# Fitting a minibinder to a bacterial DUF4410 protein

The surface covered by this binder consists mostly of loops, together with part of a helix and some strand residues. It belongs to a bacterial DUF4410 domain-containing protein, of which the sequence shown may be just one domain. The binder has 64 residues, arranged as three helices and a terminal loop.

Target: MLLAGAAGGIRWTPPKSWKAQPERPMRAATYTVPAAPGDAEPGECAVFYFGPGQGGGVDENIRRWIGQFSAVDGKPATRAASVRGMKVTHIDVSGSYAGMGGPMAPARTPKPGYRLLGAIIEGPEGAVFFKLTGPAKTVAAARAEFEAMIESAAKG

Starting design: SPEEDRRIMARIERARRLVREKIGDPALERRFDEMYEDILELRRQGLSAREAFNIGMDRFPDFF

Computed backbone of the complex, before any changes:
Amino acid sequence: MLLAGAAGGIRWTPPKSWKAQPERPMRAATYTVPAAPGDAEPGECAVFYFGPGQGGGVDENIRRWIGQFSAVDGKPATRAASVRGMKVTHIDVSGSYAGMGGPMAPARTPKPGYRLLGAIIEGPEGAVFFKLTGPAKTVAAARAEFEAMIESAAKG
Amino acid sequence: SPEEDRRIMARIERARRLVREKIGDPALERRFDEMYEDILELRRQGLSAREAFNIGMDRFPDFF
């Protein structure tokens, strides 16, 4: 059974292999992404929605996500796209990731070899922010599923 | 605007209730309360809820 996500006036279909986590503060949804062979940790896809016109602009959130890396490998890449008439901005960043969804005390240690794939969909009730993070192989293995989830977004 | 401020604060307060009343993790509760109190202090200094929330997102990346 497919369990659609919903926020900000849009719905999306998460990949079947991703497991929805229980409610988290400030999150519209959180999914555990299966670890690729050889990776010790799974990935995480967080979905945020802060209300119409809230949470900062697309560029502010790209800056914020890049700022969660203590070191960036190469250059962050952005691209514009569209899904069912809704503007989508994608971001792809690799490096040493210090952004954490878990407990603070040990978590400020940067994790090398991490990648962030983001997609920000500007929907009928404002932006919905999709943020996939994890070890590079795990994120690479999940990329097609992430992009399919973004392409599944529809008003309603 | 006052309307926008109320909506923003209501969303933050809803998340605070979730942490305190449903999740029940003391470490998460302490960390969220640190962010919540920081936002309230910024509000007392005269910042709008939009401004205070944007600063909170930068200062508490573990939630965003």

All structures and binding outcomes here are computed, not measured. Each candidate is made from, and compared with, the working design, meaning the best so far. Mutations are always in the binder.

## The helices facing the target's loops

What happens with L18I and I23T in helix 1 and R50S in helix 3?

Result: The modelled interface deteriorates sharply. Binder Ile18 still lies against target Glu23, Arg24 and Pro25, while Thr23 gives up a faint contact with that loop. Binder Ser50 hydrogen-bonds to target Gln54, where arginine reached the backbone of target Gly53. These modest changes do not explain so large a loss.

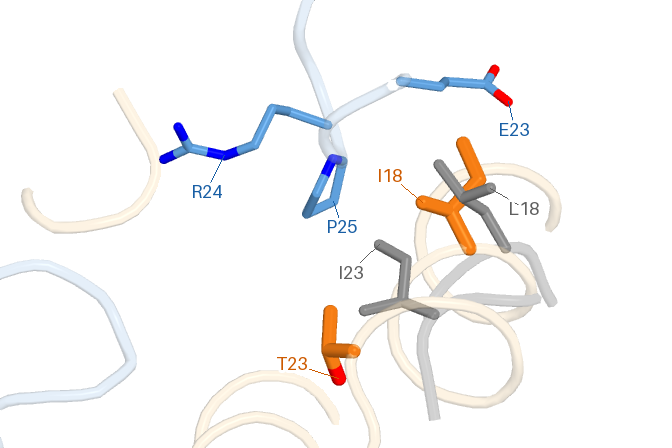
L18I and I23T near target Glu23, Arg24 and Pro25, with old side chains gray, new ones orange and target residues blue. Here and below, any dashes link polar atoms that lie close in one sampled model; some don't hold up in repeat predictions, and the text doesn't count them.

How do E4N, F32Q and F53M, one in each helix, fare?

Result: The candidate is a much poorer predicted binder, and it cannot be placed reliably on the target. In the working design, binder Glu4 hydrogen-bonds to target Gln54, Phe32 covers target Pro25 and Met26, and Phe53 meets target Met26 and Phe50. Removing both rings from this greasy patch is a plausible cause, though no mutation is isolated.

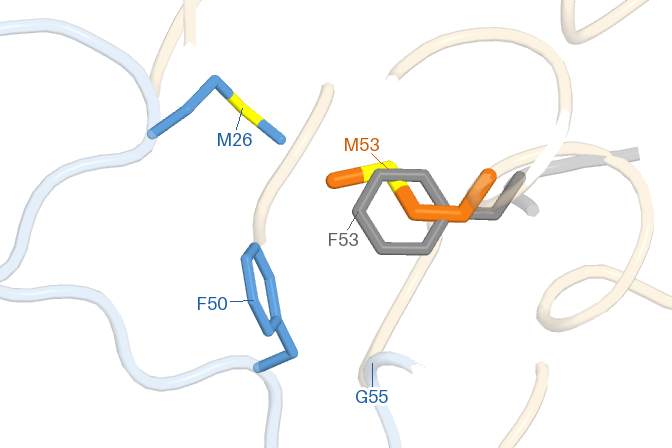
F53M beside target Met26, Phe50 and Gly55.

What follows from R11F in helix 1 with F53L in helix 3?

Result: The modelled interface deteriorates. Binder Phe11 touches target Met26 and Phe50 but cannot make arginine's hydrogen bond to the Phe50 backbone. The smaller Leu53 keeps target Phe50 and loses Met26. Added nonpolar contact may not repay the lost bond.

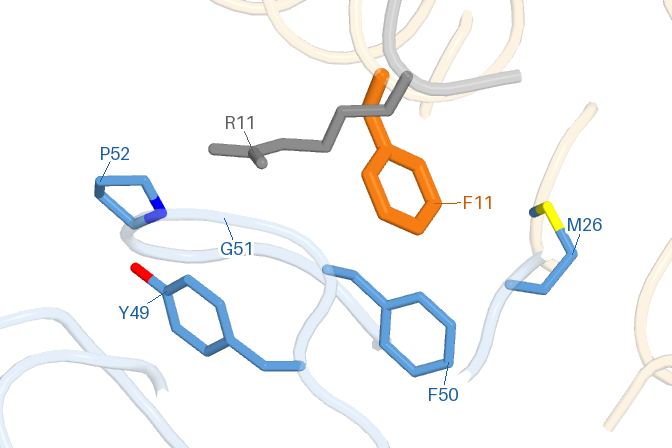
R11F with target Met26, Tyr49 and Phe50.

And if F53L comes with R11Q and the loop mutation D62E?

Result: The modelled interface improves, and all three mutations enter the working design. Binder Gln11 rests against target Met26 and Phe50 and hydrogen-bonds to the backbone of target Tyr49. Binder Leu53 again contacts Phe50, and Ile12 and Ala15 now reach Met26. Binder Glu62 only grazes target Arg27 and Gly101, whereas aspartate lay against Met100. Since the previous candidate also had Leu53, the difference comes from position 11, position 62 or both; glutamine's blend of packing and hydrogen bonding is a likely contributor.

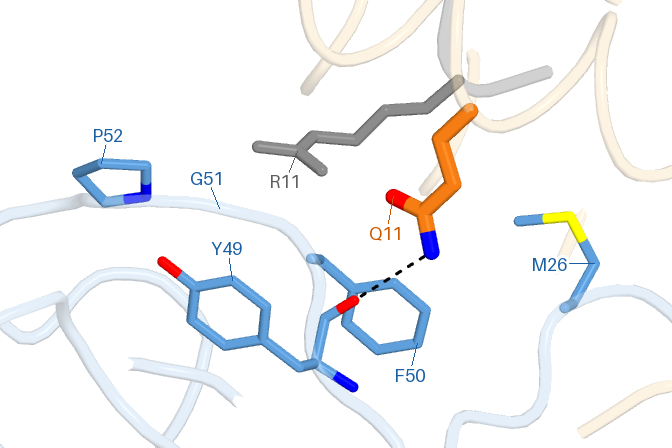
R11Q with target Met26, Tyr49 and Phe50.

## Around the target's Phe50 and its neighbours

What do F32Y in helix 2 and L53V in helix 3 do?

Result: Predicted binding is far poorer, with no trustworthy arrangement of the complex. Tyrosine adds a hydroxyl to the binder ring that covered target Pro25 and Met26, and valine shortens the side chain that reached target Phe50. Either could disturb the nonpolar fit.

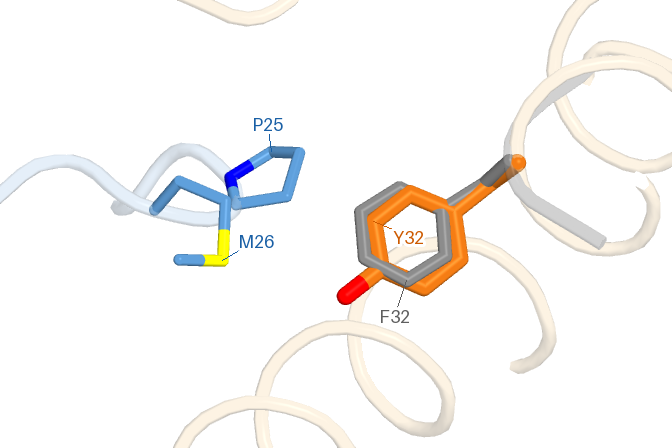
F32Y beside target Pro25 and Met26.

What about M57W and D58E, neighbours in helix 3?

Result: The modelled interface deteriorates severely, and the binder's position becomes uncertain. Binder Met57 had fitted against target Phe50 and Arg64, and Asp58 formed salt bridges with target Arg63 and Arg64. Glutamate keeps the charge, so the bulky tryptophan is the likelier culprit, although this pair cannot prove it.

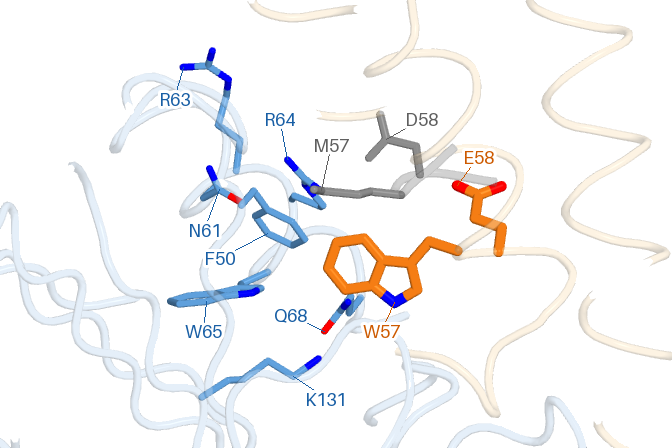
M57W and D58E among target Phe50, Arg63, Arg64 and Trp65.

How does I23Y in helix 1 fare alone?

Result: Predicted binding is about the same, and the mutation is not kept. Binder Tyr23 settles against target Pro25, which isoleucine only brushed. Binder Arg14 gains a salt bridge to target Glu23, but Leu28 loses target Pro103 and Asn54 loses a hydrogen bond to target Arg64. The gains and losses may cancel.

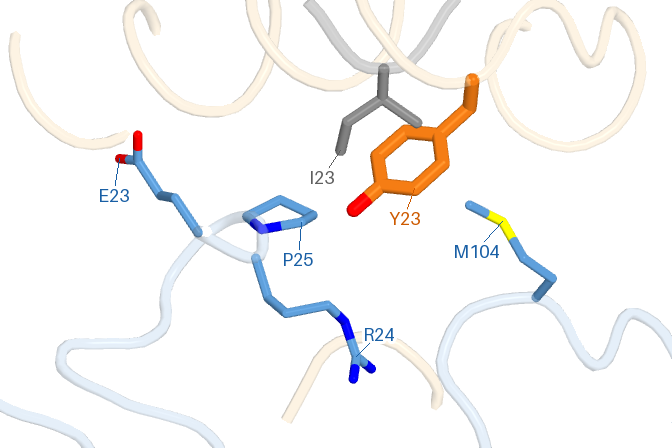
I23Y near target Glu23, Arg24, Pro25 and Met104.

What comes of M35F in helix 2 with R50A in helix 3?

Result: This is a better predicted binder, and both mutations are carried forward. Neither side chain at binder position 35 contacts the target consistently. Binder Arg50 had by now only skimmed the target loop from Phe50 to Gly53, and alanine just brushes Gln54. Elsewhere, binder Glu4 regains its hydrogen bond to target Gln54, and Pro61 meets target Gln68. The benefit may be indirect, through firmer internal packing or alanine's preference for helices.

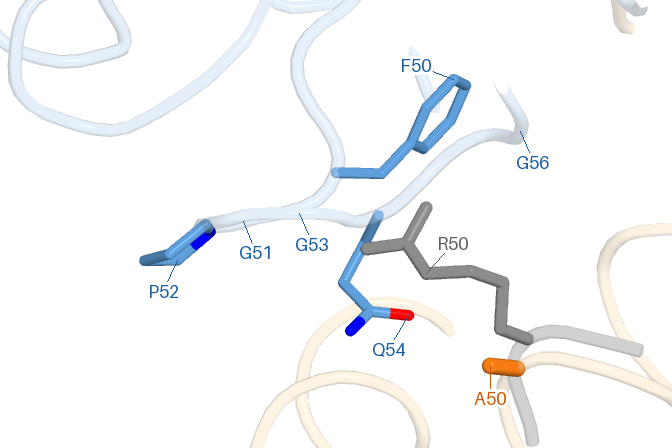
R50A beside the target loop from Phe50 to Gln54.

What is the effect of E4D and R14K in helix 1 with F64W at the binder's end?

Result: The candidate is a far poorer predicted binder. The shorter binder Asp4 loses the hydrogen bond to target Gln54, while Lys14 gains a salt bridge to target Glu23. Binder Trp64 keeps phenylalanine's contacts with target Met26, Phe48 and Phe50 and adds a backbone hydrogen bond to Trp65, but binder Pro61 leaves target Gln68. The larger ring may displace the loop, though the contacts do not settle the cause.

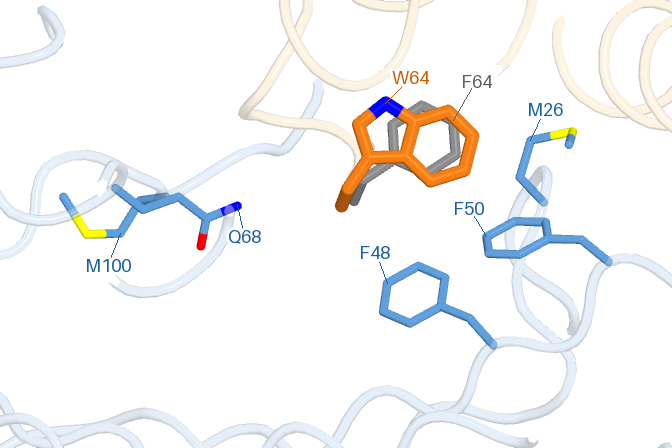
F64W among target Met26, Phe48, Phe50 and Gln68.

What does M57Y do by itself in helix 3?

Result: The modelled interface deteriorates greatly. Binder Tyr57 keeps target Arg64 and hydrogen-bonds to Trp65, but lacks methionine's contact with Phe50. Binder Asn54 and Asp58 each lose a polar link to target Arg64, and Pro61 loses target Gln68. Taken with the tryptophan candidate, this suggests that the site suits a slim, flexible side chain better than a rigid ring.

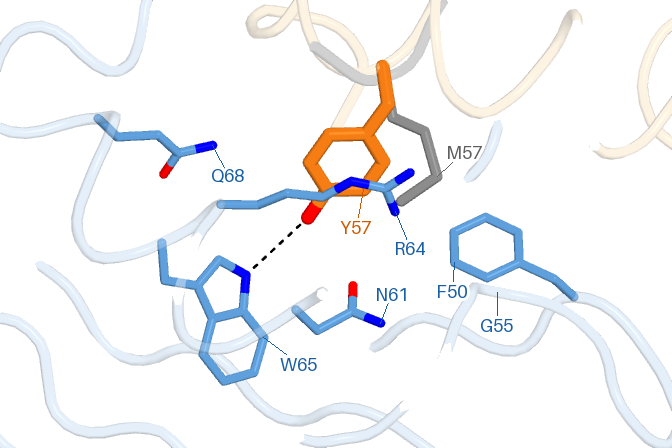
M57Y among target Phe50, Arg64, Trp65 and Gln68.

## Helix 1 along the target's Pro25 loop

How do L18M in helix 1 and L53K in helix 3 fare together?

Result: Predicted binding is much poorer. Binder Met18 preserves leucine's contacts with target Glu23, Arg24 and Pro25. Binder Lys53, however, hardly reaches target Phe50, and binder Ile12 and Phe64 lose target Met26 and Phe48, respectively. A charge beside this nonpolar patch is the more probable problem.

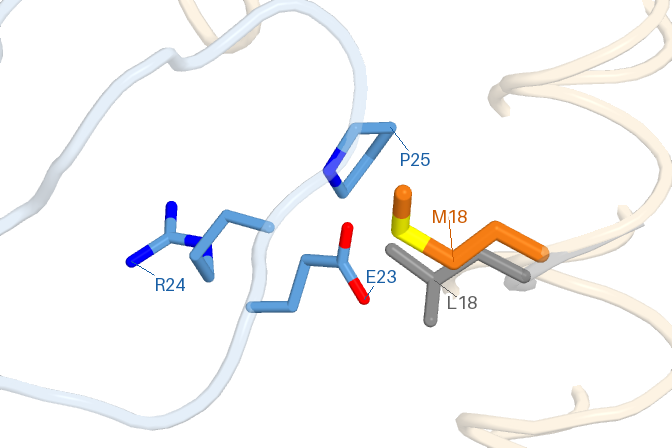
L18M against target Glu23, Arg24 and Pro25.

What happens with A15P in helix 1 and F32T in helix 2?

Result: The modelled interface deteriorates steeply. Binder Pro15 still meets target Pro25 and Met26, but Thr32 loses Pro25 and only grazes Met26. Binder Gln11 loses both Met26 and its bond to the target Tyr49 backbone. Proline may distort the helix, and threonine probably leaves a gap that new contacts from binder Phe35 and Phe63 to Met26 cannot make good.

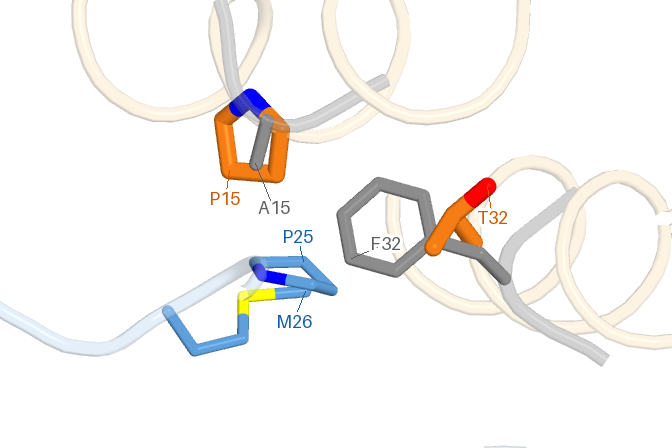
A15P and F32T beside target Pro25 and Met26.

What does L18V do on its own?

Result: The modelled interface is essentially unchanged, so leucine stays. Binder Val18 keeps target Glu23 but no longer reaches Arg24 or Pro25, while binder Glu62 gains a backbone hydrogen bond to target Gly99. Leucine's full reach appears dispensable.

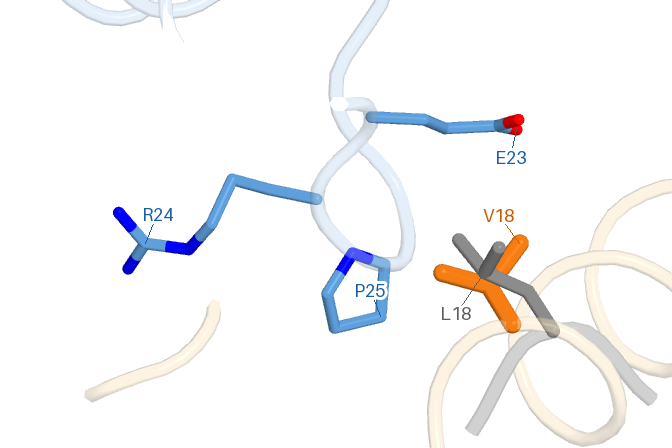
L18V near target Glu23, Arg24 and Pro25.

What follows from Q11M in helix 1 with A50R and N54R in helix 3?

Result: Predicted binding holds level, and none of these is kept. Binder Met11 retains target Met26 and Phe50 but loses the Tyr49 backbone bond, while binder Arg50 bonds to the target Gly53 backbone. Binder Arg54 replaces asparagine's hydrogen bonds to target Glu60 and Arg64 with a salt bridge to Glu60, and lies along Gly55 and Gly56. Opposing effects may be hidden here.

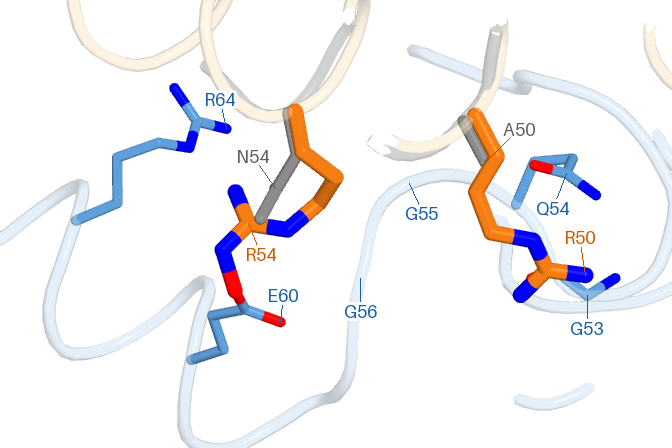
N54R and A50R near target Gly53, Gly55, Glu60 and Arg64.

And what does L18A do alone?

Result: The candidate is a poorer predicted binder. Binder Ala18 keeps only a trace of contact with target Glu23, where leucine spanned Glu23 to Pro25. Since valine is tolerated, the position seems to need some nonpolar bulk beyond a methyl group.

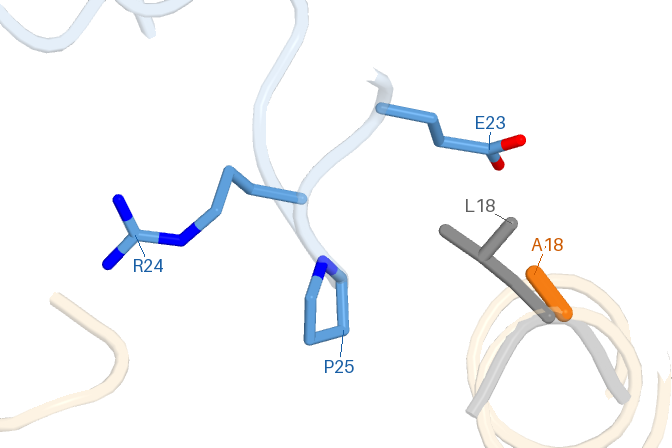
L18A near target Glu23, Arg24 and Pro25.

## The target's Glu60 and the Met26 patch

How does N54R in helix 3 fare without other mutations?

Result: The modelled interface improves, and N54R joins the working design. In place of asparagine's hydrogen bonds, binder Arg54 forms a salt bridge with target Glu60 and lies against Gly55. The backbone of binder Phe64 gains hydrogen bonds to target Arg64 and Trp65, although binder Asp58 loses its salt bridge and Glu4 its hydrogen bond. A long, positive side chain appears well suited to the acidic Glu60. By inference, Q11M, A50R or both offset this benefit earlier.

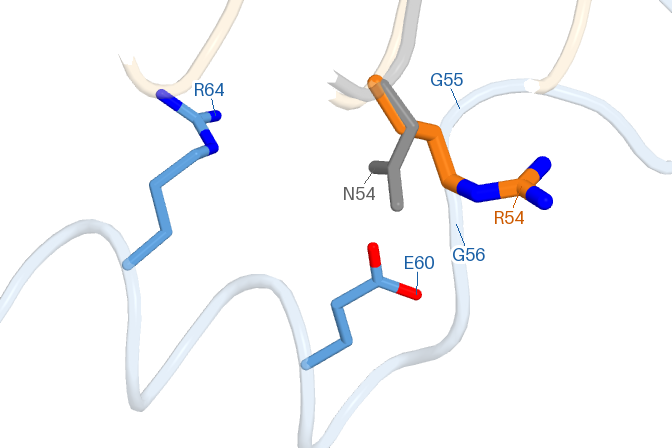
N54R with target Gly55, Gly56, Glu60 and Arg64.

What comes of L18A and I23V in helix 1 with F32L in helix 2?

Result: This is a much poorer predicted binder, and it sits differently on the target. Binder Ala18 contacts only target Glu23, Val23 remains marginal, and Leu32 keeps target Pro25 but loses Met26. Binder Gln11 and Ala15 lose target Phe50 and Met26, respectively. L18A was already unfavorable alone, and shrinking its neighbours probably loosens the fit further.

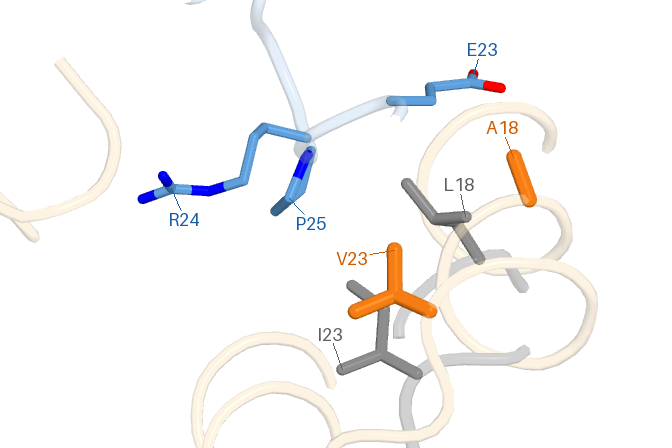
L18A and I23V near target Glu23, Arg24 and Pro25.

What is the effect of L40E in helix 2, L53F in helix 3 and F63L in the loop?

Result: The modelled interface deteriorates. Binder Phe53 adds target Met26 to its Phe50 contact, Leu63 remains peripheral, and position 40 stays clear of the target. These contacts do not explain the decline; the new charge or the smaller loop residue might unsettle the binder itself.

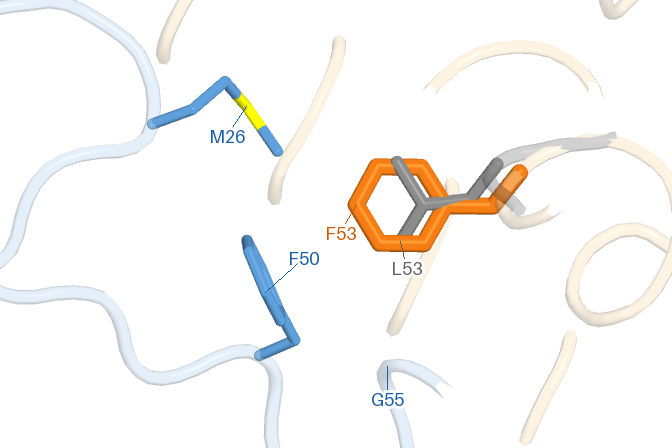
L53F beside target Met26, Phe50 and Gly55.

What does A15S do in helix 1?

Result: Predicted binding barely changes, and alanine is retained. Binder Ser15 keeps the contacts with target Pro25 and Met26 and adds a hydrogen bond to the Met26 backbone. That bond may only repay the cost of taking a hydroxyl out of water.

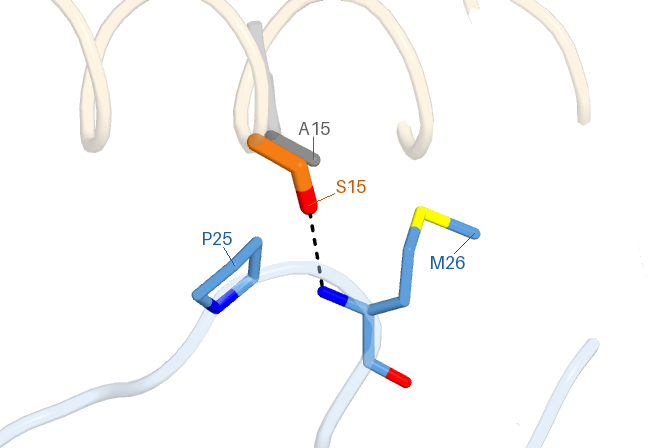
A15S beside target Pro25 and Met26.

## The whole interface

The best design carries R11Q, M35F, R50A, F53L, N54R and D62E. It is a far better predicted binder than the starting design, and its interface is modelled with confidence.

Final design: SPEEDRRIMAQIERARRLVREKIGDPALERRFDEFYEDILELRRQGLSAAEALRIGMDRFPEFF

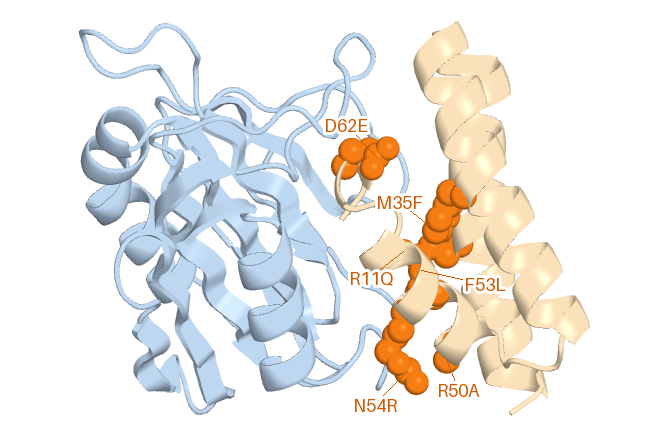
The whole final complex, with the target pale blue, the binder pale orange and side chains that differ from the start as orange spheres.

The predictions favor close nonpolar cover of target Pro25, Met26 and Phe50. In the binder, this means Phe32, a hydrophobic residue such as leucine at 53, the flexible Met57 and Phe64, supported by Ile12 and Val19. Position 15 suits a small residue, alanine or serine, and position 18 suits leucine or valine. Every candidate that replaces Phe32 fares much worse, although each also carries other mutations.

Around that patch, the predictions favor well-placed polar groups: binder Gln11 reaching the target Tyr49 backbone, binder Arg54 pairing with target Glu60, and the binder's terminal backbone bonding to target Arg64, Trp65 and Lys131. They argue against tyrosine at binder position 57 and alanine at 18, each tested alone. On the weaker evidence of combined mutations, they also discourage tryptophan at 57 or 64, a charge at 53 and proline at 15.